Interviewer: What surface does the binder cover on this target, a bacterial DUF3786 domain-containing protein?

Designer: A mostly helical one, where a hydrophobic stretch near the N-terminus adjoins a mixed polar and nonpolar patch. All structures and binding changes here are computed predictions, not observations.

Interviewer: The target is: MAVTAPVFDRIMNDYLSQVARLEDVARISAALGVRYDEKGYRVGFFNRQFTIGDERIVDQTGKAPNHSTSVILCQYLLLCPDPPVVDRSLVTYKDFKDAAPYVGGFKNTVGRPIAGHFEGNMDKLEQQCLALGGRPWETDVSCQLAFQFRALPRVPVFLLFNDADEDFPAQCTLLFQRDAASYLDMECLAMVGATLAARLQGK

The starting nanobody, our first reference, is: QVQLVESGGGLVQPRGSLRLSCAASGFIFRHGLLSWYRQAPGKEREMVSTINYSGSITNYSDSVKGRFTISRDNAKNTVYLHMNSLKPEDTAVYYCNAYTFLGNPWGQGTQVTVSS

Folding the sequences together gives this model.
Amino acid sequence: MAVTAPVFDRIMNDYLSQVARLEDVARISAALGVRYDEKGYRVGFFNRQFTIGDERIVDQTGKAPNHSTSVILCQYLLLCPDPPVVDRSLVTYKDFKDAAPYVGGFKNTVGRPIAGHFEGNMDKLEQQCLALGGRPWETDVSCQLAFQFRALPRVPVFLLFNDADEDFPAQCTLLFQRDAASYLDMECLAMVGATLAARLQGK
Amino acid sequence: QVQLVESGGGLVQPRGSLRLSCAASGFIFRHGLLSWYRQAPGKEREMVSTINYSGSITNYSDSVKGRFTISRDNAKNTVYLHMNSLKPEDTAVYYCNAYTFLGNPWGQGTQVTVSS
Repeated sequence: MAVTAPVFDRIMNDYLSQVARLEDVARISAALGVRYDEKGYRVGFFNRQFTIGDERIVDQTGKAPNHSTSVILCQYLLLCPDPPVVDRSLVTYKDFKDAAPYVGGFKNTVGRPIAGHFEGNMDKLEQQCLALGGRPWETDVSCQLAFQFRALPRVPVFLLFNDADEDFPAQCTLLFQRDAASYLDMECLAMVGATLAARLQGK
Repeated sequence: QVQLVESGGGLVQPRGSLRLSCAASGFIFRHGLLSWYRQAPGKEREMVSTINYSGSITNYSDSVKGRFTISRDNAKNTVYLHMNSLKPEDTAVYYCNAYTFLGNPWGQGTQVTVSS
């Protein structure tokens, strides 16, 4: 991994250079629900706040985020649709047009780990959802636990959980708004799901 | 499930050329890296070259700079290693590796032998 670390730094510097070249900051900030100031873009990601500057990304404590979070934040800024897209219909990950290559990876890094980790422990799952800034979600979908998260200002994520019973194991499903694909590519959207799963498990 | 399949290895004379291919299936690595590594008998596996998805960022070990070129064809989801001016010390099993949010899978390797 040491040999690949300098290449990741170069990838991040390239993304940050592209972000620095964005010209219509006021439009981007309004469209994406972010702030911009002398330090750069201020973007909320789940219950954390990040500053994307010319040379680095830092959280509120001055620490750099992990690689996945850094890529997500940059791509959110760079993809920014013009005009903004609104389609709040809820879909699963596999329902997105370009999801096919990632569906297996998404299932194995998101829904299955959450279901497996919290089987028999729905109170713990609720506690972790609240700690991550999730809010109980009032939905007509029949399930035992439903939470919504503001992963990014324009990319909410919805979690549905049913614990195991005599006949069925625990099941966890994430839903997205269909417009999520206008703000993140399918790989980044999968990384958002994987980040949620990892954070819920205390990782 | 991500699978990496290397091909194109073989026996080649010194100063010869060879093109290795690494075909990825079931996954597109837009924000990850694809790399070539090699392992000669009795030595540790070492990085040879790395490329990002767009091909805009590449890296080479000092031992292969100027002789090897990494490239990719994203329509085929394939990464290539073009090896020129081959030397006996390039003899190794060459492995493809991906670095992604899903993990770092390895291919099974392809043998390159440079005889003298």

Swaps are in the binder, numbered sequentially along its chain. Tell me what isoleucine 28 to threonine with threonine 50 to isoleucine does to predicted affinity.

Designer: Raises it, so both carry forward. In CDR1, Thr28 keeps the backbone hydrogen bond to target Tyr102. In CDR2, Ile50 adds target Thr4 to the existing Val7 contact, plausibly suiting that nonpolar surface. Binder Phe101 also shifts toward target Phe8, His67 and Ser68, so neither swap earns sole credit.

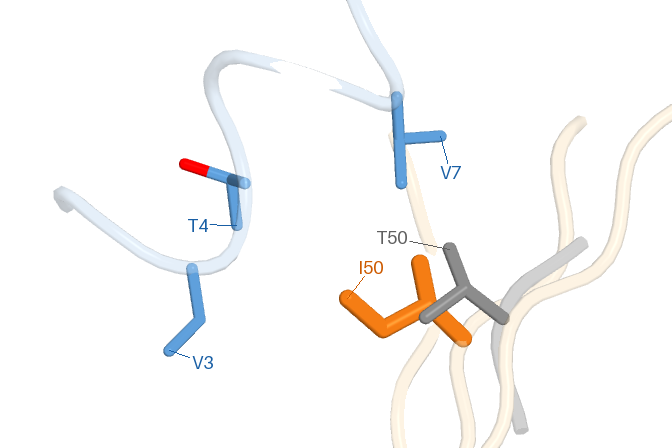
Threonine 50 to isoleucine beside target Val3, Thr4 and Val7, with the old side chain gray, the new orange and the target blue. Throughout, dashed lines are the polar contacts of just the one model drawn; the text follows the consensus of the predictions, so the two can differ.

Interviewer: Does phenylalanine 29 to leucine, histidine 31 to phenylalanine and glycine 32 to proline represent a predicted improvement?

Designer: No, a large regression, without a reliable pose. Binder His31 hydrogen-bonds to target Tyr15 and Asp185, which phenylalanine's side chain cannot do. Proline may also strain CDR1.

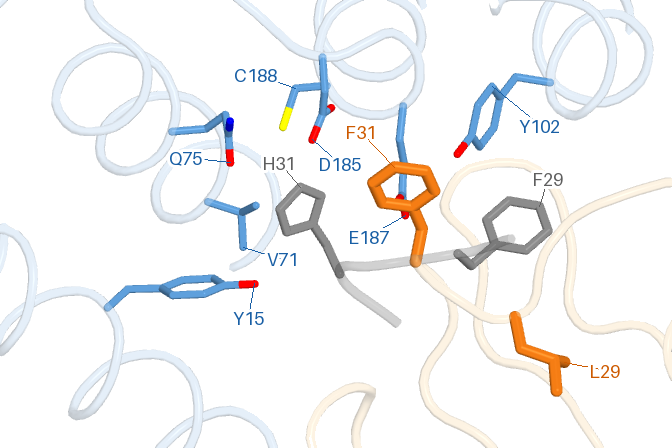
Histidine 31 to phenylalanine and phenylalanine 29 to leucine, overlaid on the reference pose near target Tyr15, Tyr102 and Asp185.

Interviewer: Can you tell me whether phenylalanine 29 to methionine, glycine 32 to arginine, leucine 33 to isoleucine and leucine 102 to asparagine improve or worsen modelled binding?

Designer: Worsen it greatly, leaving placement uncertain. Binder Leu33 rests against target Val7, Phe8 and Ile11, and CDR3's Leu102 against target Tyr102, Ala190 and Met191. Reshaping one and making the other polar could disturb both hydrophobic patches.

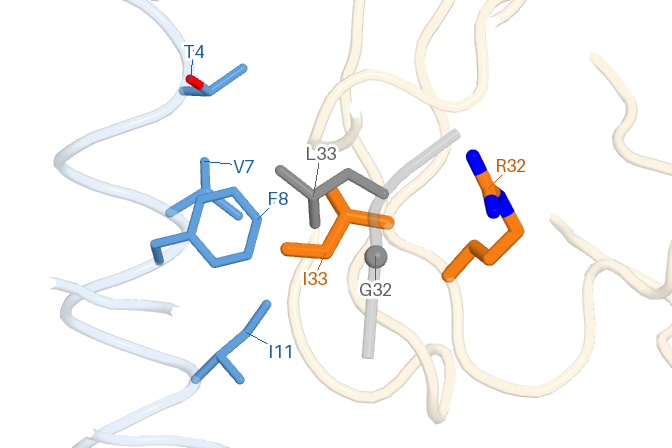
Leucine 33 to isoleucine and glycine 32 to arginine, overlaid on the reference pose near target Val7, Phe8 and Ile11.

Interviewer: What does histidine 31 to asparagine with tyrosine 99 to tryptophan do to expected affinity?

Designer: Lowers it sharply, and no convincing complex emerges. Binder His31 serves the polar patch, while Tyr99 in CDR3 touches target Thr4 and Phe8. The swaps preserve polar and aromatic character respectively, so the contacts don't explain this.

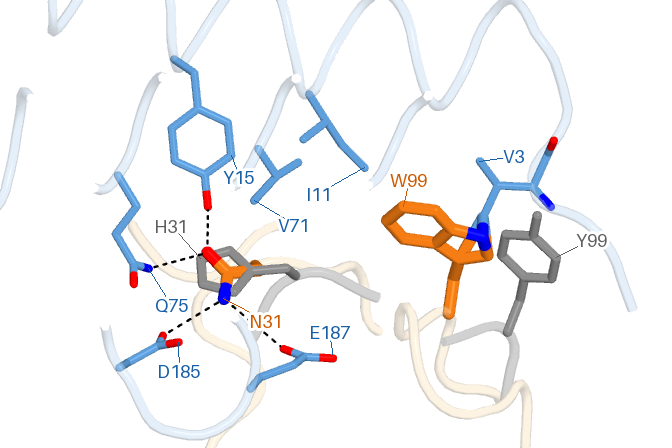
Histidine 31 to asparagine and tyrosine 99 to tryptophan, with target Val3, Tyr15, Asp185 and Glu187.

Interviewer: Is phenylalanine 29 to tyrosine, tyrosine 99 to tryptophan and glycine 103 to glutamate a predicted improvement?

Designer: Yes, and this candidate becomes the reference. Binder Tyr29 still lies against target Tyr102 and Glu187, and Thr28 gains another hydrogen bond to that tyrosine. Binder Trp99 keeps target Phe8 and trades Thr4 for Met1, so tryptophan can fit here. Binder position 103 makes no lasting contact either way.

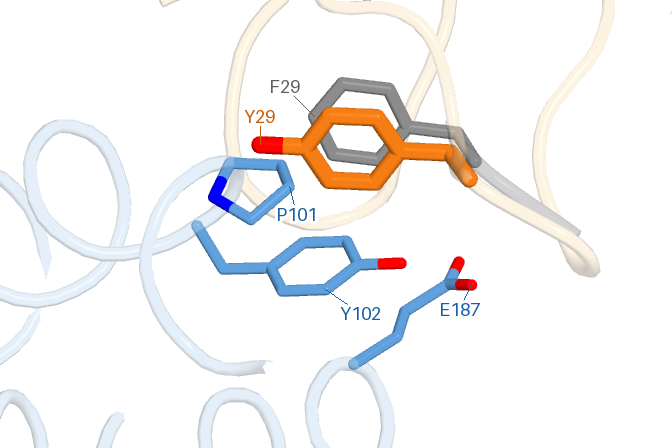
Phenylalanine 29 to tyrosine beside target Pro101, Tyr102 and Glu187.

Interviewer: Do tyrosine 29 to phenylalanine, leucine 33 to arginine, asparagine 52 to histidine and threonine 58 to serine improve or worsen computed binding?

Designer: Worsen it badly, with no dependable pose. Arginine brings charge to where binder Leu33 meets target Thr4 and Val7, a likely mismatch. The CDR2 swaps could also disturb contacts with target Arg10 and Ile11.

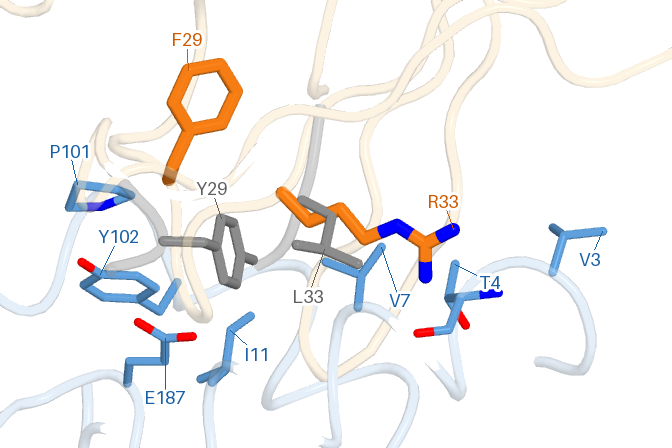
Leucine 33 to arginine and tyrosine 29 to phenylalanine, overlaid on the reference pose near target Thr4, Val7 and Tyr102.

Interviewer: Tell me what tyrosine 29 to phenylalanine with leucine 102 to arginine does to predicted affinity.

Designer: Lowers it steeply, and the docking is unresolved. Earlier references carry Phe29, so I suspect the arginine. It replaces a leucine nestled against target Tyr102, Gly105, Ala190 and Met191, which offer no countercharge.

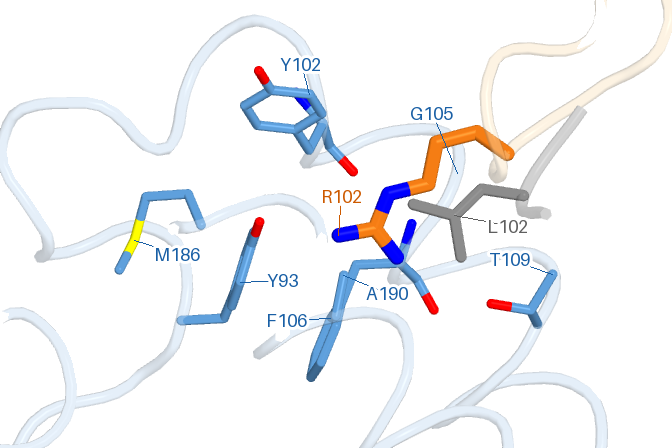
Leucine 102 to arginine, overlaid on the reference pose near target Tyr102, Gly105 and Ala190.

Interviewer: Does histidine 31 to tyrosine, isoleucine 50 to threonine, asparagine 52 to aspartate and tyrosine 53 to lysine make a better binder in the model?

Designer: No, a far worse one, with an uncertain position. Tyrosine may be too large for binder His31's place by target Tyr15 and Val71. Binder Thr50 offers less hydrophobic surface, and Asp52 puts charge where asparagine touches target Ile11.

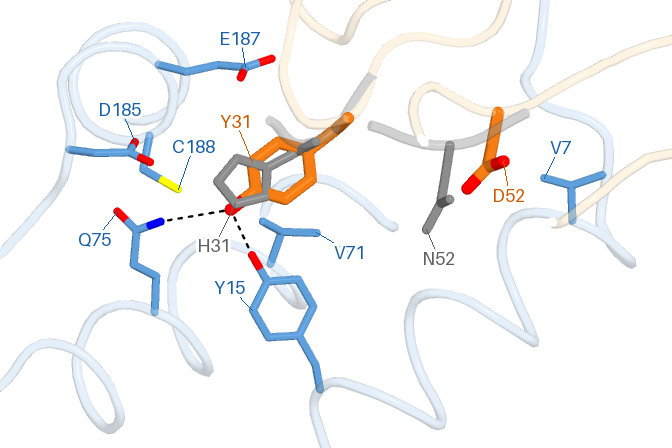
Histidine 31 to tyrosine and asparagine 52 to aspartate, with target Val7, Tyr15, Val71 and Asp185.

Interviewer: Can you tell me whether histidine 31 to asparagine, serine 54 to aspartate, serine 56 to threonine and asparagine 59 to glutamine improve or worsen predicted binding?

Designer: Improve it, and all join the reference. Binder Asn31 keeps the hydrogen bond to target Tyr15 and exchanges the one to Asp185 for one to Glu187. The longer Gln59 retains target Val7 and hydrogen-bonds to Val3's backbone. Binder Asp54 has no steady partner, Thr56 grazes target Arg10, and Gln1 gains a backbone bond with target Pro101. Asn31 and Trp99 now coexist, so their earlier setback seems to depend on context.

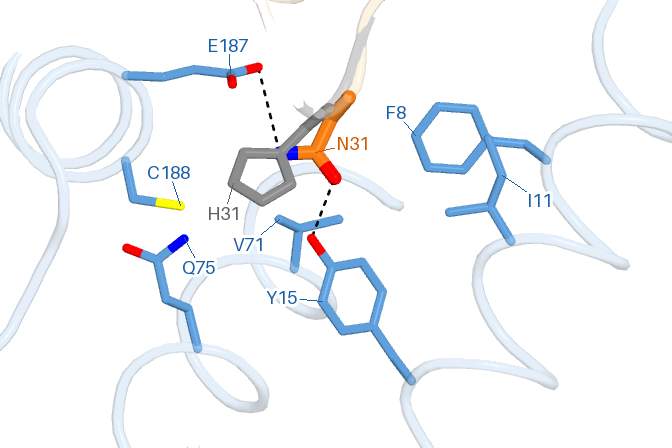
Histidine 31 to asparagine among target Tyr15, Val71 and Glu187.

Interviewer: What do tyrosine 29 to asparagine and leucine 102 to phenylalanine do to modelled affinity?

Designer: Lower it greatly. Binder Asn29 gains a hydrogen bond to target Glu187, and Phe102 reaches target Thr109, but both let go of target Tyr102. Binder Phe101 also leaves target Phe8 and His67. The lost packing apparently outweighs the new bond.

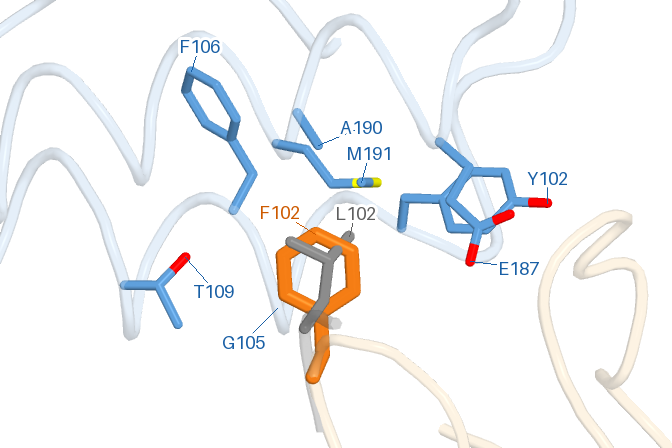
Leucine 102 to phenylalanine near target Tyr102, Gly105, Thr109 and Ala190.

Interviewer: Is tyrosine 29 to leucine, arginine 30 to alanine, phenylalanine 101 to leucine and leucine 102 to arginine an expected improvement?

Designer: No, a severe regression with no trustworthy pose. Binder Phe101 spans target Phe8, His67, Ser68, Val71 and Met191, which leucine may be too small to do. Binder position 102 again takes a charge, and 29 loses its ring.

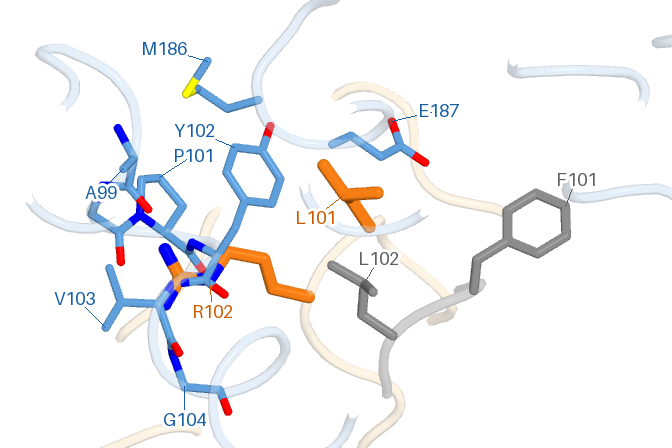
Phenylalanine 101 to leucine and leucine 102 to arginine, overlaid on the reference pose near target Pro101, Tyr102 and Glu187.

Interviewer: Do arginine 30 to asparagine, asparagine 31 to serine, isoleucine 57 to glutamate and leucine 102 to tryptophan help or hurt predicted binding?

Designer: Hurt it heavily, and the complex is poorly defined. Serine may fall short of binder Asn31's partners, and tryptophan may crowd the leucine's site. Glutamate might pair with target Arg10, but would sacrifice binder Ile57's hydrophobic contact with target Val7 and Ile11.

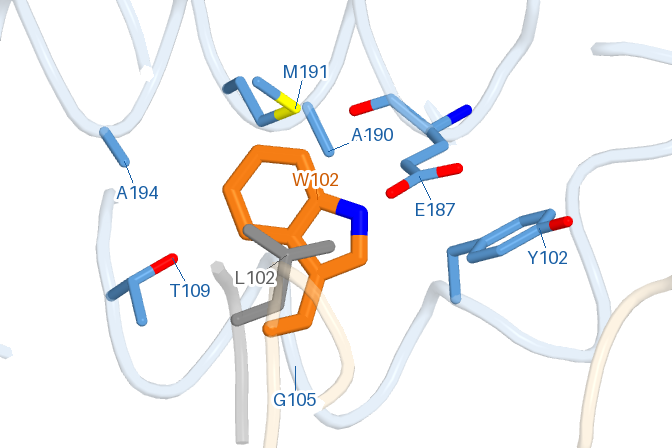
Leucine 102 to tryptophan, overlaid on the reference pose near target Tyr102, Ala190 and Met191.

Interviewer: Tell me what glycine 26 to leucine, leucine 33 to glutamate, tryptophan 99 to isoleucine and leucine 102 to isoleucine do to computed affinity.

Designer: Lower it drastically, with no settled placement. Binder Glu33 would put charge against target Val7, and Ile99 removes the ring beside target Met1 and Phe8. Either could matter, as could the other swaps.

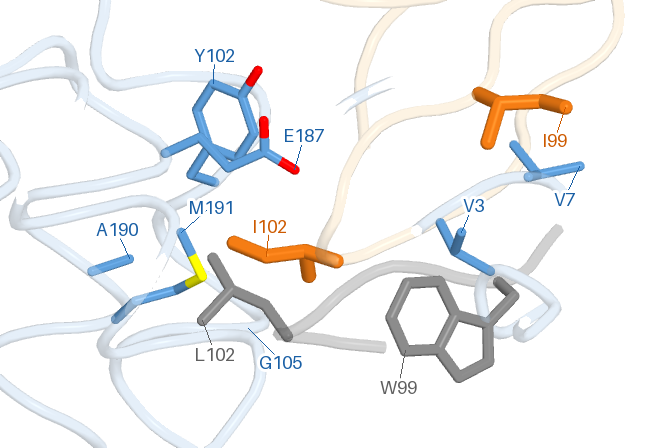
Leucine 102 to isoleucine and tryptophan 99 to isoleucine, with target Val3, Val7, Tyr102 and Ala190.

Interviewer: Does threonine 28 to phenylalanine, isoleucine 50 to phenylalanine and tryptophan 99 to arginine represent a predicted improvement?

Designer: No, a major regression, and the pose is doubtful. Binder Phe28 lacks threonine's hydroxyl for bonding to target Tyr102, Phe50 may crowd target Thr4 and Val7, and Arg99 brings charge to a nonpolar site.

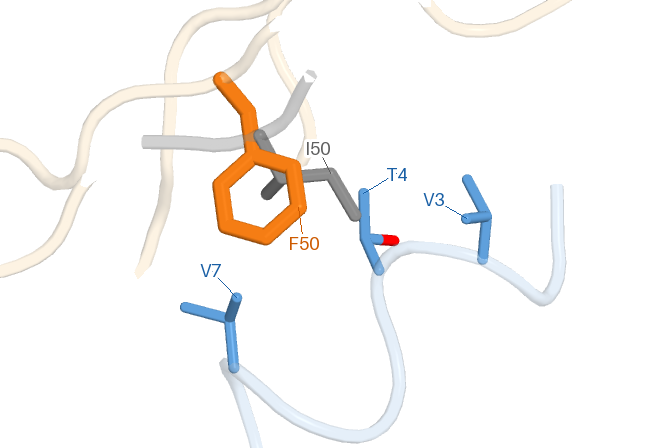
Isoleucine 50 to phenylalanine beside target Val3, Thr4 and Val7.

Interviewer: Do threonine 28 to tyrosine, phenylalanine 101 to tryptophan and leucine 102 to isoleucine improve or worsen modelled binding?

Designer: Worsen it substantially. Binder Trp101 hydrogen-bonds to target Glu187 but abandons Phe8, His67, Ser68 and Val71, perhaps too bulky for that site. Binder Ile102 loses target Tyr102 and Ala190, while Tyr28 touches target Pro101 but keeps only the backbone bond to Tyr102.

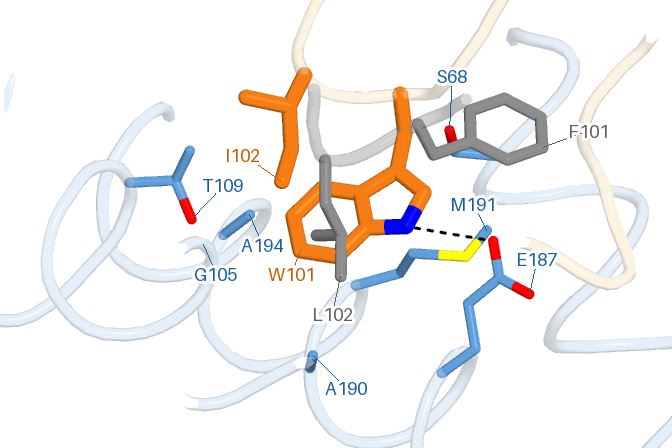
Phenylalanine 101 to tryptophan and leucine 102 to isoleucine near target Ser68, Thr109, Glu187 and Met191.

Interviewer: What do tyrosine 29 to arginine, leucine 33 to phenylalanine and leucine 102 to methionine do to expected affinity?

Designer: Lower it markedly, without a credible pose. Binder Arg29 gives up the ring against target Tyr102. Both leucine replacements stay hydrophobic, hinting that shape matters too, though no swap is isolated.

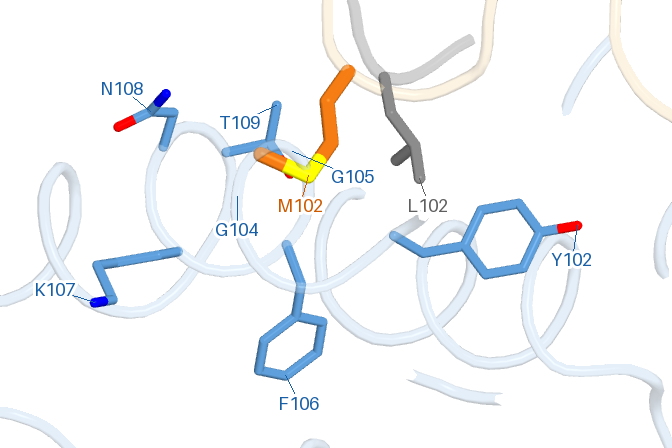
Leucine 102 to methionine, overlaid on the reference pose near target Tyr102, Gly105 and Thr109.

Interviewer: Which candidate is best overall?

Designer: The one that introduces Gln59. It has a confidently modelled interface and is predicted to bind far better than the start: QVQLVESGGGLVQPRGSLRLSCAASGFTYRNGLLSWYRQAPGKEREMVSIINYDGTITQYSDSVKGRFTISRDNAKNTVYLHMNSLKPEDTAVYYCNAWTFLENPWGQGTQVTVSS

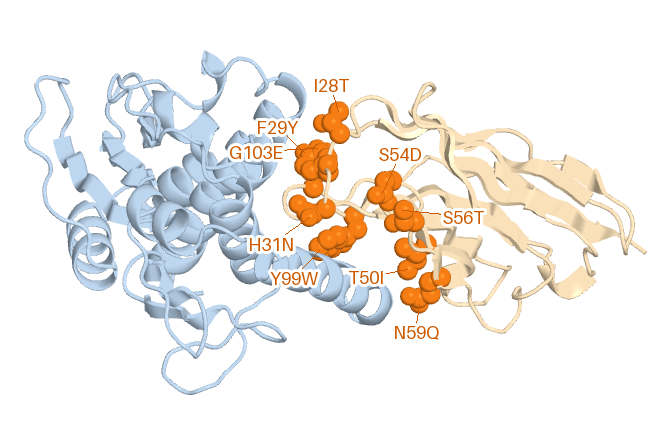
The final complex, target pale blue and binder pale orange, with side chains changed from the start as orange spheres.

Interviewer: So what does this target want from a binder?

Designer: The predictions favor aliphatic side chains at binder positions 33, 50 and 57 along the target's first helix, with Gln59 reaching its backbone. They favor Trp99 and Phe101 against target Phe8, and an aromatic at 29 plus Leu102 against target Tyr102. Binder Thr28 hydrogen-bonds to that tyrosine, while a compact polar residue at 31 engages target Tyr15 and Glu187.

They disfavor charge at the binder's hydrophobic contacts, large rings at 31, and trading packing for a hydrogen bond. Every candidate replacing binder Leu33, Phe101 or Leu102 fares far worse, though always alongside other swaps, so keeping those is the cautious choice.